Edits to an antibody Fv directed at phosphocarrier protein HPr

The site on phosphocarrier protein HPr from Deltaproteobacteria bacterium posed a problem of mixed chemistry. Its helices exposed small nonpolar side chains among acidic and basic ones, so a binder had to cover hydrophobic surface while supplying partners for charged groups that would otherwise be solvated by water. All structures and outcomes described here were computed, and none rested on a measured affinity.

Target sequence: MIVEETFEIVNEKGMHARAAGKVVALAKQFESEIYLIKDGNAVDAKSILEMMTLAAAKGSKVTVRAEGRDAQTAVAAIGAVIEDKFGEEA

Starting Fv: VH: EVQLQQSGAELVRPGASVKLSCTTSGFTFTDYYIHWVKQRPEQGLEWIGRLDAYDGSTKYDPKFQGKATITVDTSSNTAYLHLSSLTSEDTAVYYCDGDNYLLMRSYWGPGTSVTVSS VL: DIVMTQSPSSLTVTTGEKVTMTCKSSQSLLLVKSKANRLTWYQQKPGQSPKLLIYWGSFRASGVPDRFTGSGSGTDFTLSISGVQAEDLAVYYCQNKGRSSNTFGAGTKLELK

Co-folded model of the target and the binder:
């Protein structure tokens, strides 16, 4: 099963190191392969090194793509974290 | 093994203050929020506030502003709840909840009983 | 402030029955794009601390049996237990677990005959 959805980065700091680390930790709980895609560049959501290269600032559009039997749940969970500003106030 | 240990029962007089502690182990402290939750005898749960253990920031329910203050000692992985100007309405069990939003995990301490009586 | 209203206040059932309980919020808890909801369910057994059951409205926490199902969206949420067991005797709480609001419902007490 392949699922993808596009989310906007809405927190002031964007996908900085702490936010990327949160996504990596969450993505590792899922069986599916998971990628974040920005401007045609795909990175492995389970790799902190790759995630750090994404450079997604506030206002960026990021597609979360998952492949596997838990793909729907994975995209929903990661999307919720993005939409909720990675738990940041601003 | 994840553990949250809370300080022992408190018996205090009206007008006094108390400092409750919540010491965590078995997880990376800075990855968690520490929530404080009040439960009066035979009543439901009330959220007091939270600590973000990463940067020390706090947030409170408006009705606990001025009543409760949350502090942290990161060297000992310990969060504190300070309650001031105690009244009988403050008699309750106070829980800490170690919440990891990202891992969809929530670990609760055993609670600390606070009894306010003259 | 977001008000969380749980119903019923108590249920008495026989082992093996299906139970449902509801939680209503005074404001939408929906994250429109992800379709997740800022809603958490807890179980509190007699004399114990609360335990996480459901996160984001429908995600079962690690170690929670499949008989527990969270559903609903926006303002109306349901916790269902299919095939209730003796160990499910508890009070169940919903919570709005948001950035600025973190209110609990009053709880639903599950009792067994």
């Amino acid at each position: 099963m392949i699922v993808e959805e596009t989310f906007e980065i809405v927190n002031e700091k964007g996908m900085h190191a702490r936010a990327a680390g949160k996504v990596v930790a969450l993505a590792k709980q899922f069986e599916s392969e998971i990628y974040l895609i920005k401007d045609g560049n795909a990175v492995d959501a389970k790799s902190i090194l790759e995630m750090m290269t994404l450079a997604a600032a506030k206002g960026s559009k990021v597609t979360v793509r998952a492949e596997g039997r838990d793909a729907q749940t994975a995209v929903a969970a990661i999307g919720a974290v993005i939409e909720d500003k990675f738990g940041e106030e601003a | 093994e994840v553990q949250l240990q809370q300080s022992g029962a408190e018996l205090v007089r009206p007008g006094a203050s108390v400092k409750l502690s919540c010491t965590t182990s078995g997880f990376t402290f800075t990855d968690y929020y520490i929530h404080w939750v009040k439960q009066r005898p035979e009543q439901g749960l009330e959220w007091i506030g939270r600590l973000d253990a990463y940067d020390g920031s706090t947030k409170y329910d408006p009705k606990f502003q001025g009543k409760a203050t949350i502090t942290v000692d990161t060297s000992s992985n310990t969060a504190y709840l300070h309650l001031s100007s105690l009244t009988s309405e403050d008699t309750a069990v106070y829980y800490c909840d170690g919440d990891n939003y990202l891992l969809m995990r929530s670990y609760w301490g055993p609670g600390t009983s606070v009894t306010v009586s003259s | 402030d977001i008000v969380m209203t749980q119903s019923p206040s108590s249920l008495t059932v026989t082992t093996g029955e299906k139970v449902t309980m509801t939680c209503k919020s005074s404001q939408s808890l929906l994250l429109v794009k992800s379709k997740a909801n800022r809603l958490t369910w807890y179980q509190q057994k007699p004399g114990q601390s609360p335990k996480l059951l459901i996160y984001w409205g429908s995600f079962r926490a690690s170690g929670v049996p499949d008989r527990f199902t969270g559903s609903g969206s926006g303002t109306d949420f349901t916790l269902s237990i299919s095939g209730v067991q003796a160990e499910d005797l508890a009070v169940y709480y919903c919570q709005n677990k948001g950035r600025s609001s973190n209110t609990f419902g009053a709880g639903t007490k599950l009792e067994l005959k």

Binder residues carry the prefix HC (heavy chain) or LC (light chain), and residues without a prefix belong to HPr. Numbering is sequential along each chain rather than by an antibody scheme. Each mutant was built on and compared with the reference, the best design up to that point, which was initially the starting Fv.

Mutant 1. HC L102H, in CDR-H3, was predicted to be tolerated, with no appreciable change. The histidine lay against K22 and V81 as the leucine had, suggesting that an imidazole ring could cover the same surface. Elsewhere, LC F59 lost contact with A76. The edit was not kept.

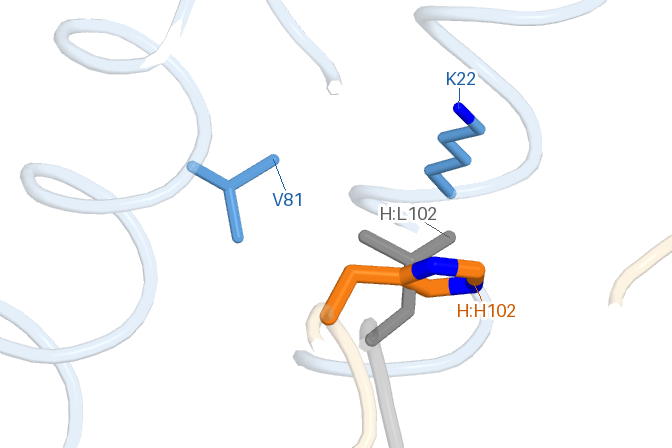
HC L102H beside K22 and V81, with the old side chain in gray, the new one in orange and target residues in blue. Here and below, any dashes link polar atoms that lie close in one sampled model; only those that persist from model to model count as bonds in the text.

Mutant 2. HC K59T, in CDR-H2, was predicted to weaken binding. The lysine had rested against E89 and formed a salt bridge with it, whereas the short, neutral threonine offered only a hydrogen bond. The backbone hydrogen bond from HC L103 to Q29 and the contact of LC F59 with A76 also disappeared, so the cost may not have been wholly local. The reference stood.

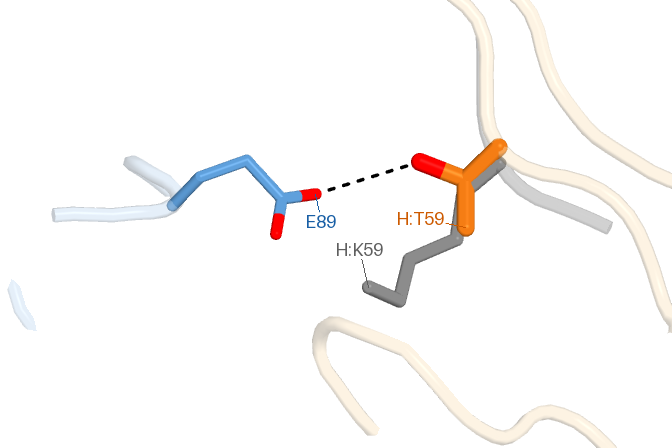
HC K59T shown with target residue E89.

Mutant 3. Predicted affinity decreased with HC Y54L, in CDR-H2, and the edit was dropped. Both side chains touched R18, although a flat aromatic ring may have suited the arginine better. Contacts also shifted in CDR-H3: HC L102 gained L26 and HC M104 gained F30, but HC L103 lost its packing against A25 and Q29 and its hydrogen bond to the latter.

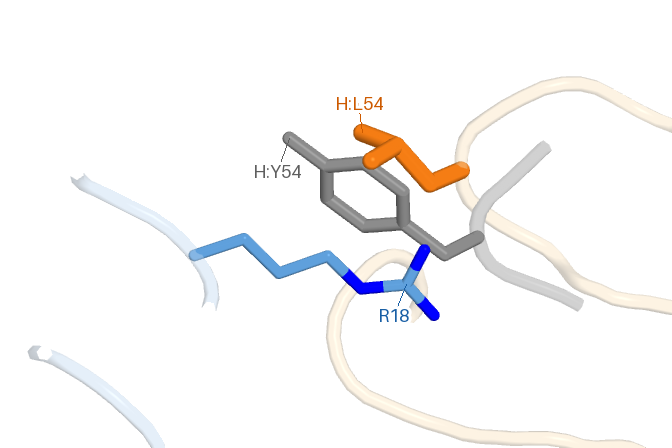
HC Y54L next to target residue R18.

Mutant 4. HC D52E, in CDR-H2, was level with the reference by the score and was not adopted. The aspartate had formed a salt bridge with R18, which the longer glutamate only grazed, and HC L103 no longer packed against Q29. The contacts did not explain why these losses cost so little.

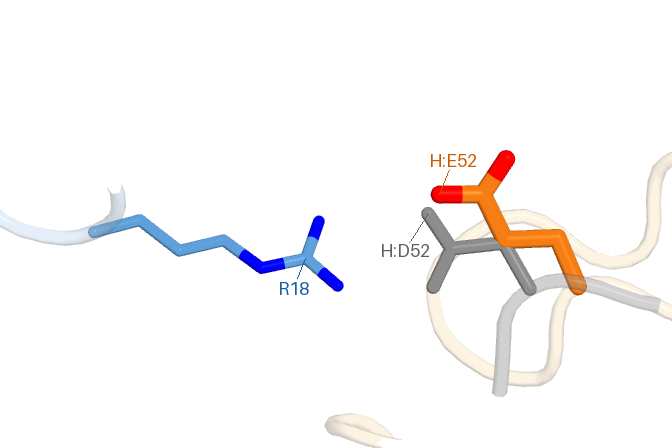
HC D52E and target residue R18.

Mutant 5. HC L102V+L103F in CDR-H3, with LC S34N in CDR-L1, was inferior by the score. HC V102 kept K22, exchanged V81 for L26 and made a backbone hydrogen bond to Q29. HC F103 still covered A25 and Q29 but lacked the leucine's backbone bond. LC S34 had fitted against G79 and A80 and bonded to E83 through both backbone and side chain, whereas the asparagine held no stable contact. The hydrogen bonds from HC Y101 to D84 and LC V32 to E83 gave way to other contacts. A looser grip on E83 was a plausible cause, but no edit was isolated, and none was kept.

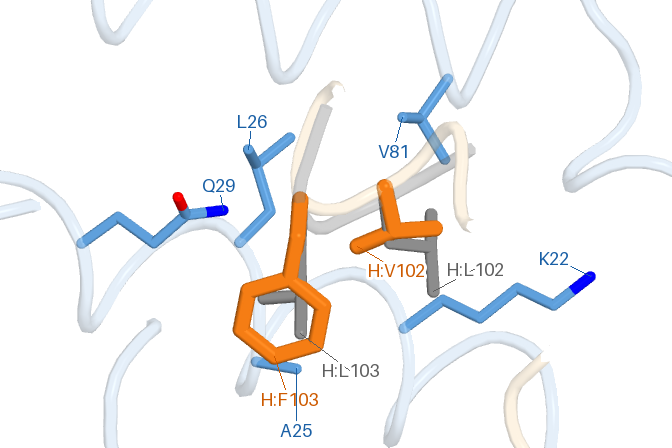
HC L102V+L103F among target residues K22, A25, L26, Q29 and V81.

Mutant 6. HC M104Q+R105Y in CDR-H3, with LC F59W in CDR-L2, left predicted affinity essentially unchanged. HC Q104 settled against Q29, which the methionine had only brushed, while HC L103 lost its packing there. HC Y105 remained as peripheral as the arginine, and LC W59 covered T73, A76 and A77 as the phenylalanine had. Contacts seemed to have been traded without net gain, and the reference was retained.

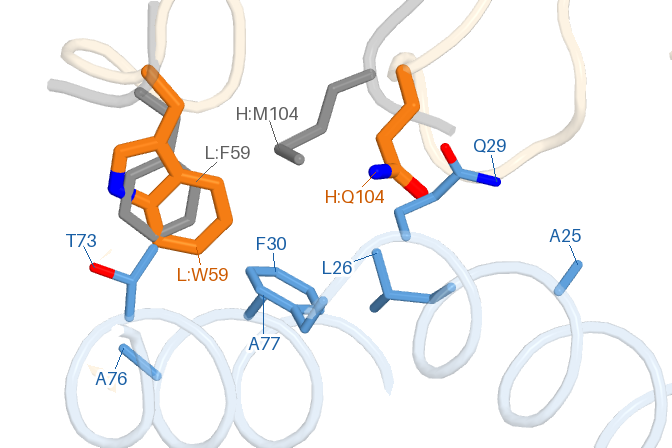
LC F59W and HC M104Q with target residues including Q29, T73, A76 and A77.

Mutant 7. HC Y33K+M104S with LC R38E, spanning CDR-H1, CDR-H3 and CDR-L1, was predicted to be severely damaging and was discarded. No reliable complex was modelled, so new contacts could not be assigned. In the reference, HC Y33 bonded to the G87 backbone, HC M104 was marginal, and LC R38 formed a salt bridge with D84. Placing a carboxylate opposite D84 was probably unfavorable, though its effect could not be separated from the others.

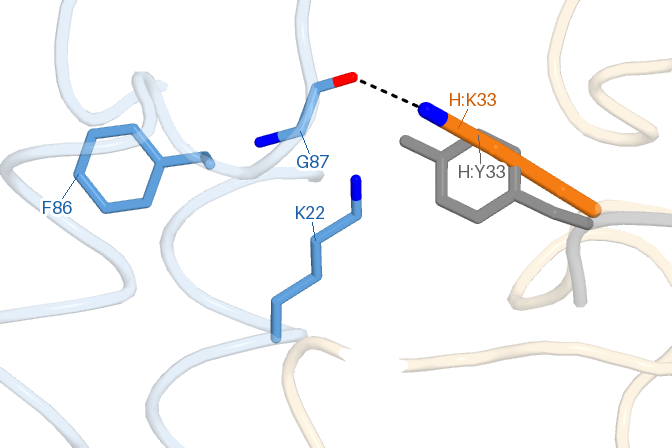
HC Y33K with target residues K22, F86 and G87.

Mutant 8. LC S34Y was predicted to diminish binding sharply and was not kept. The mutant could not be placed on the target with confidence. Because the serine had sat close against the helix at G79 and A80 while bonding to E83, there was probably no room for an aromatic ring.

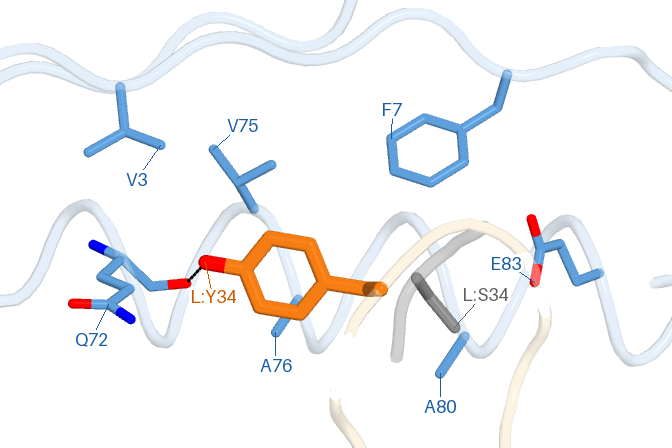
LC S34Y with target residues including F7, A76, A80 and E83.

Mutant 9. HC Y33D+Y101L+R105V, in CDR-H1 and CDR-H3, was predicted to weaken binding. HC D33 lost the tyrosine's hydrogen bond to the G87 backbone, and HC L101, lacking a hydroxyl, merely skimmed D84 instead of bonding to it. HC V105 gave up a faint contact with Q29, and LC R99 lost its bond to the D84 backbone. The combined loss of polar contacts offered a likely explanation. The reference remained in place.

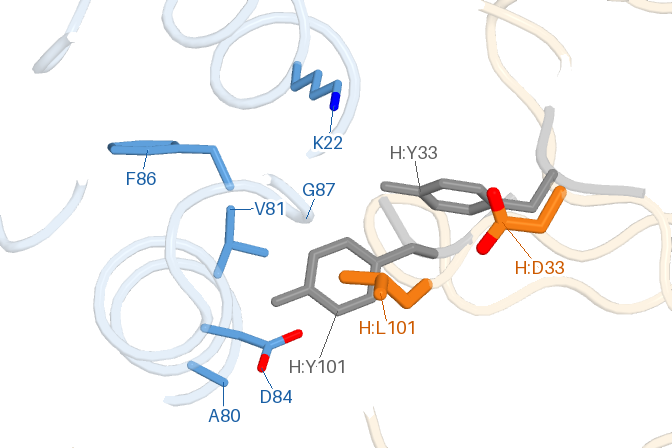
HC Y33D+Y101L with target residues including D84, F86 and G87.

Mutant 10. With LC S34P, predicted affinity decreased steeply, and the edit was rejected. No dependable binding mode emerged. Proline has neither a backbone NH nor a hydroxyl, so it presumably could not reproduce the serine's hydrogen bonds to E83, and it may also have distorted CDR-L1.

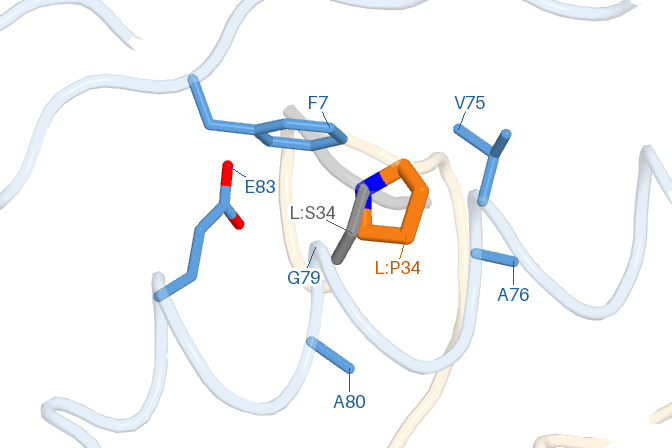
LC S34P with target residues including G79, A80 and E83.

Mutant 11. HC L102H+M104G, with LC K97R in CDR-L3, was far superior by the score and became the reference. Where the leucine had touched K22 and V81, HC H102 lay against V81 and F86 and hydrogen-bonded to D84. HC G104 lost the methionine's slight contacts with L26, Q29 and F30, and neither residue at LC 97 engaged the target steadily. The histidine alone had been neutral in mutant 1 and had not bonded to D84, so one or both accompanying edits may have helped to reposition it.

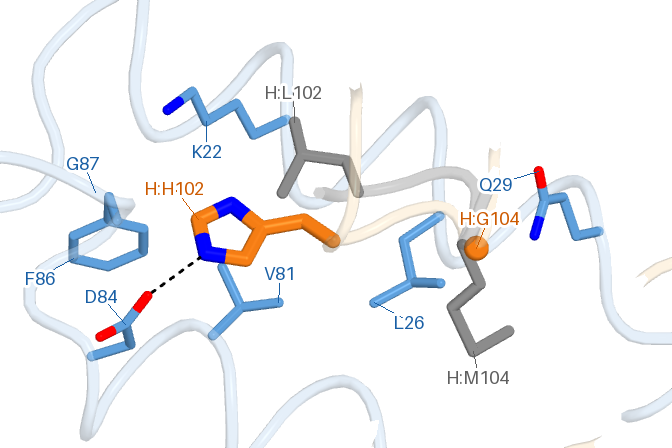
HC L102H+M104G with target residues including K22, Q29, V81, D84 and F86.

Mutant 12. HC L103H with LC K33H+S34F was predicted to weaken binding greatly and was set aside. The modelled complex was too uncertain to interpret. In the reference, HC L103 had covered A25, L26 and Q29, LC K33 had paired with E5 and touched F7 and E83, and LC S34 had bonded to E83. Bulk at LC 34 recalled mutant 8, but loss of the leucine or the positive charge could also have contributed.

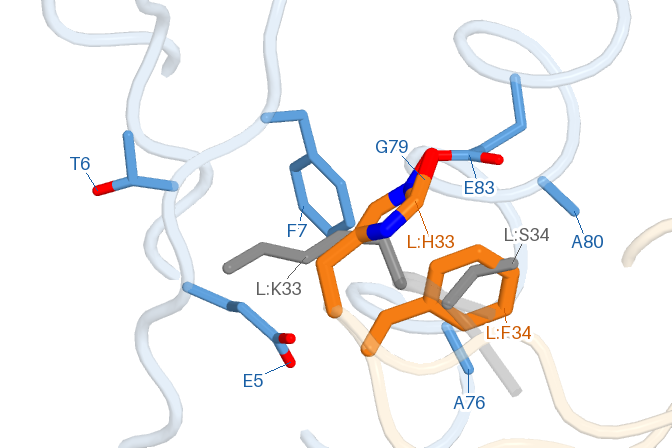
LC K33H+S34F with target residues including E5, F7, A80 and E83.

Mutant 13. HC Y33F+D52L with LC S34N was far inferior by the score. HC F33 lacked the hydroxyl that had bonded to G87, HC L52 lacked the charge that had paired with R18, and neither held a lasting contact. LC N34 kept A80 and the backbone bond to E83 and added a bond to the A76 backbone, but lost G79 and the side-chain bond to E83. The penalty could not be apportioned among these edits, and none was carried forward.

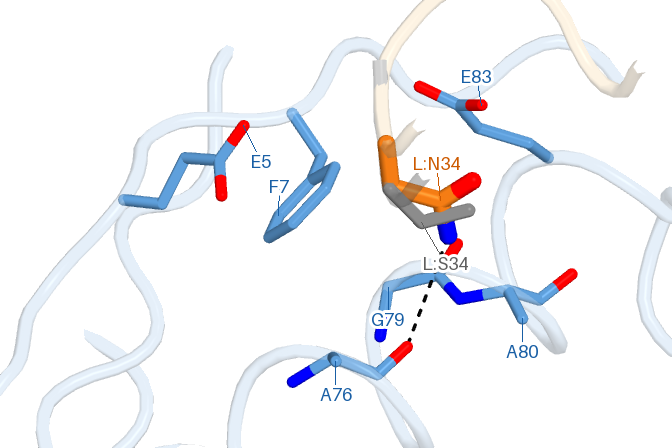
LC S34N with target residues including A76, G79, A80 and E83.

Mutant 14. LC A36L, in CDR-L1, was predicted to boost binding and was taken into the reference. The alanine had scarcely reached A80, whereas the leucine packed against both A76 and A80. HC H102 also gained packing against D84. The two target alanines presented a low, nonpolar patch of helix, which the longer side chain apparently covered better.

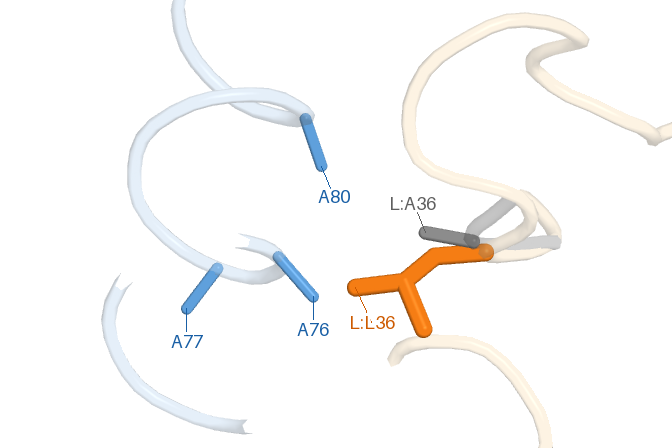
LC A36L beside target residues A76, A77 and A80.

Mutant 15. Predicted affinity increased with LC V32E+F59L+G98Y, one edit in each light-chain CDR, and this mutant became the reference. LC E32 preserved the backbone hydrogen bond to E83, LC L59 touched T73 as the phenylalanine had, and LC Y98, like the glycine, had no persistent target contact. LC R99 gained packing against G87, while HC K59 lost its salt bridge with E89 and HC H102 its packing against D84. These changes did not clearly account for the gain.

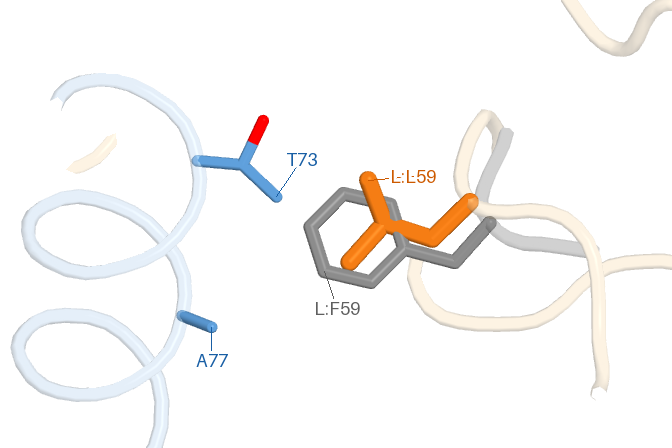
LC F59L with target residues T73 and A77.

Mutant 16. LC L31R, in CDR-L1, was predicted to be highly damaging and was not kept. The leucine had rested on A80 and E83. The arginine formed salt bridges with E5 and E83 and touched F7 and A76, but with the Fv in a different pose. The new ion pairs apparently did not compensate for the loss of the original fit.

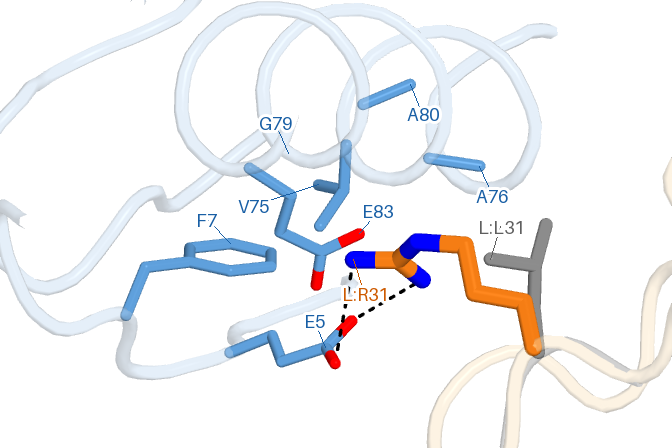
LC L31R, with the old binder laid onto the new pose and target residues including E5, F7, A76, A80 and E83.

The best design overall was mutant 15, which carried HC L102H+M104G and LC V32E+A36L+F59L+K97R+G98Y. It was far superior to the starting Fv by the score, and its interface was predicted with confidence.

Final Fv: VH: EVQLQQSGAELVRPGASVKLSCTTSGFTFTDYYIHWVKQRPEQGLEWIGRLDAYDGSTKYDPKFQGKATITVDTSSNTAYLHLSSLTSEDTAVYYCDGDNYHLGRSYWGPGTSVTVSS VL: DIVMTQSPSSLTVTTGEKVTMTCKSSQSLLLEKSKLNRLTWYQQKPGQSPKLLIYWGSLRASGVPDRFTGSGSGTDFTLSISGVQAEDLAVYYCQNRYRSSNTFGAGTKLELK

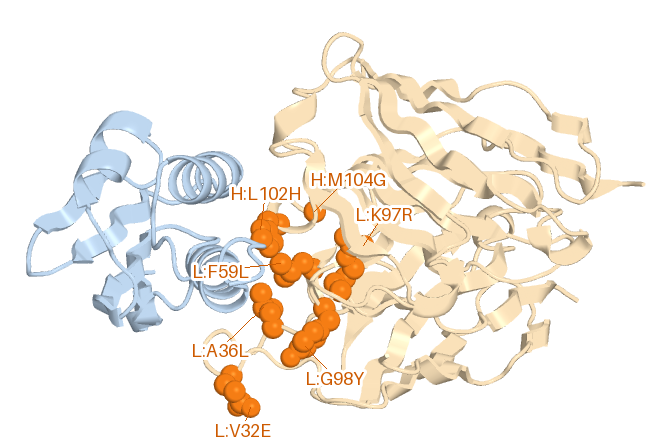
The final complex, with the target in pale blue, the binder in pale orange and side chains that differ from the start as orange spheres.

Overall, the predictions favored a close fit to the target helix from T73 to D84. Its alanines were best covered by nonpolar side chains at LC L31, LC L36 and LC W56. E83 was held by the backbone of LC 32 to 34 and the small hydroxyl side chain of LC S34, and D84 by the positive charges of LC R38 and LC R99. HC H102 added a hydrogen bond to D84 and covered V81 and F86, but was favored only in the company of HC G104 and LC R97.

Around this core, the preferred design kept a leucine at HC 103 against A25, L26 and Q29, a tyrosine at HC 33 bonded to G87, and a tyrosine at HC 54 against R18. Basic side chains faced the outlying acids, LC K33 at E5 and HC R50 and HC K59 at E89, while either acid was tolerated at HC 52. The predictions argued against bulk or proline at LC 34, arginine at LC 31, leucine at HC 54 and threonine at HC 59. They also disfavored the combinations that put asparagine at LC 34, replaced HC Y33 or set a negative charge opposite D84.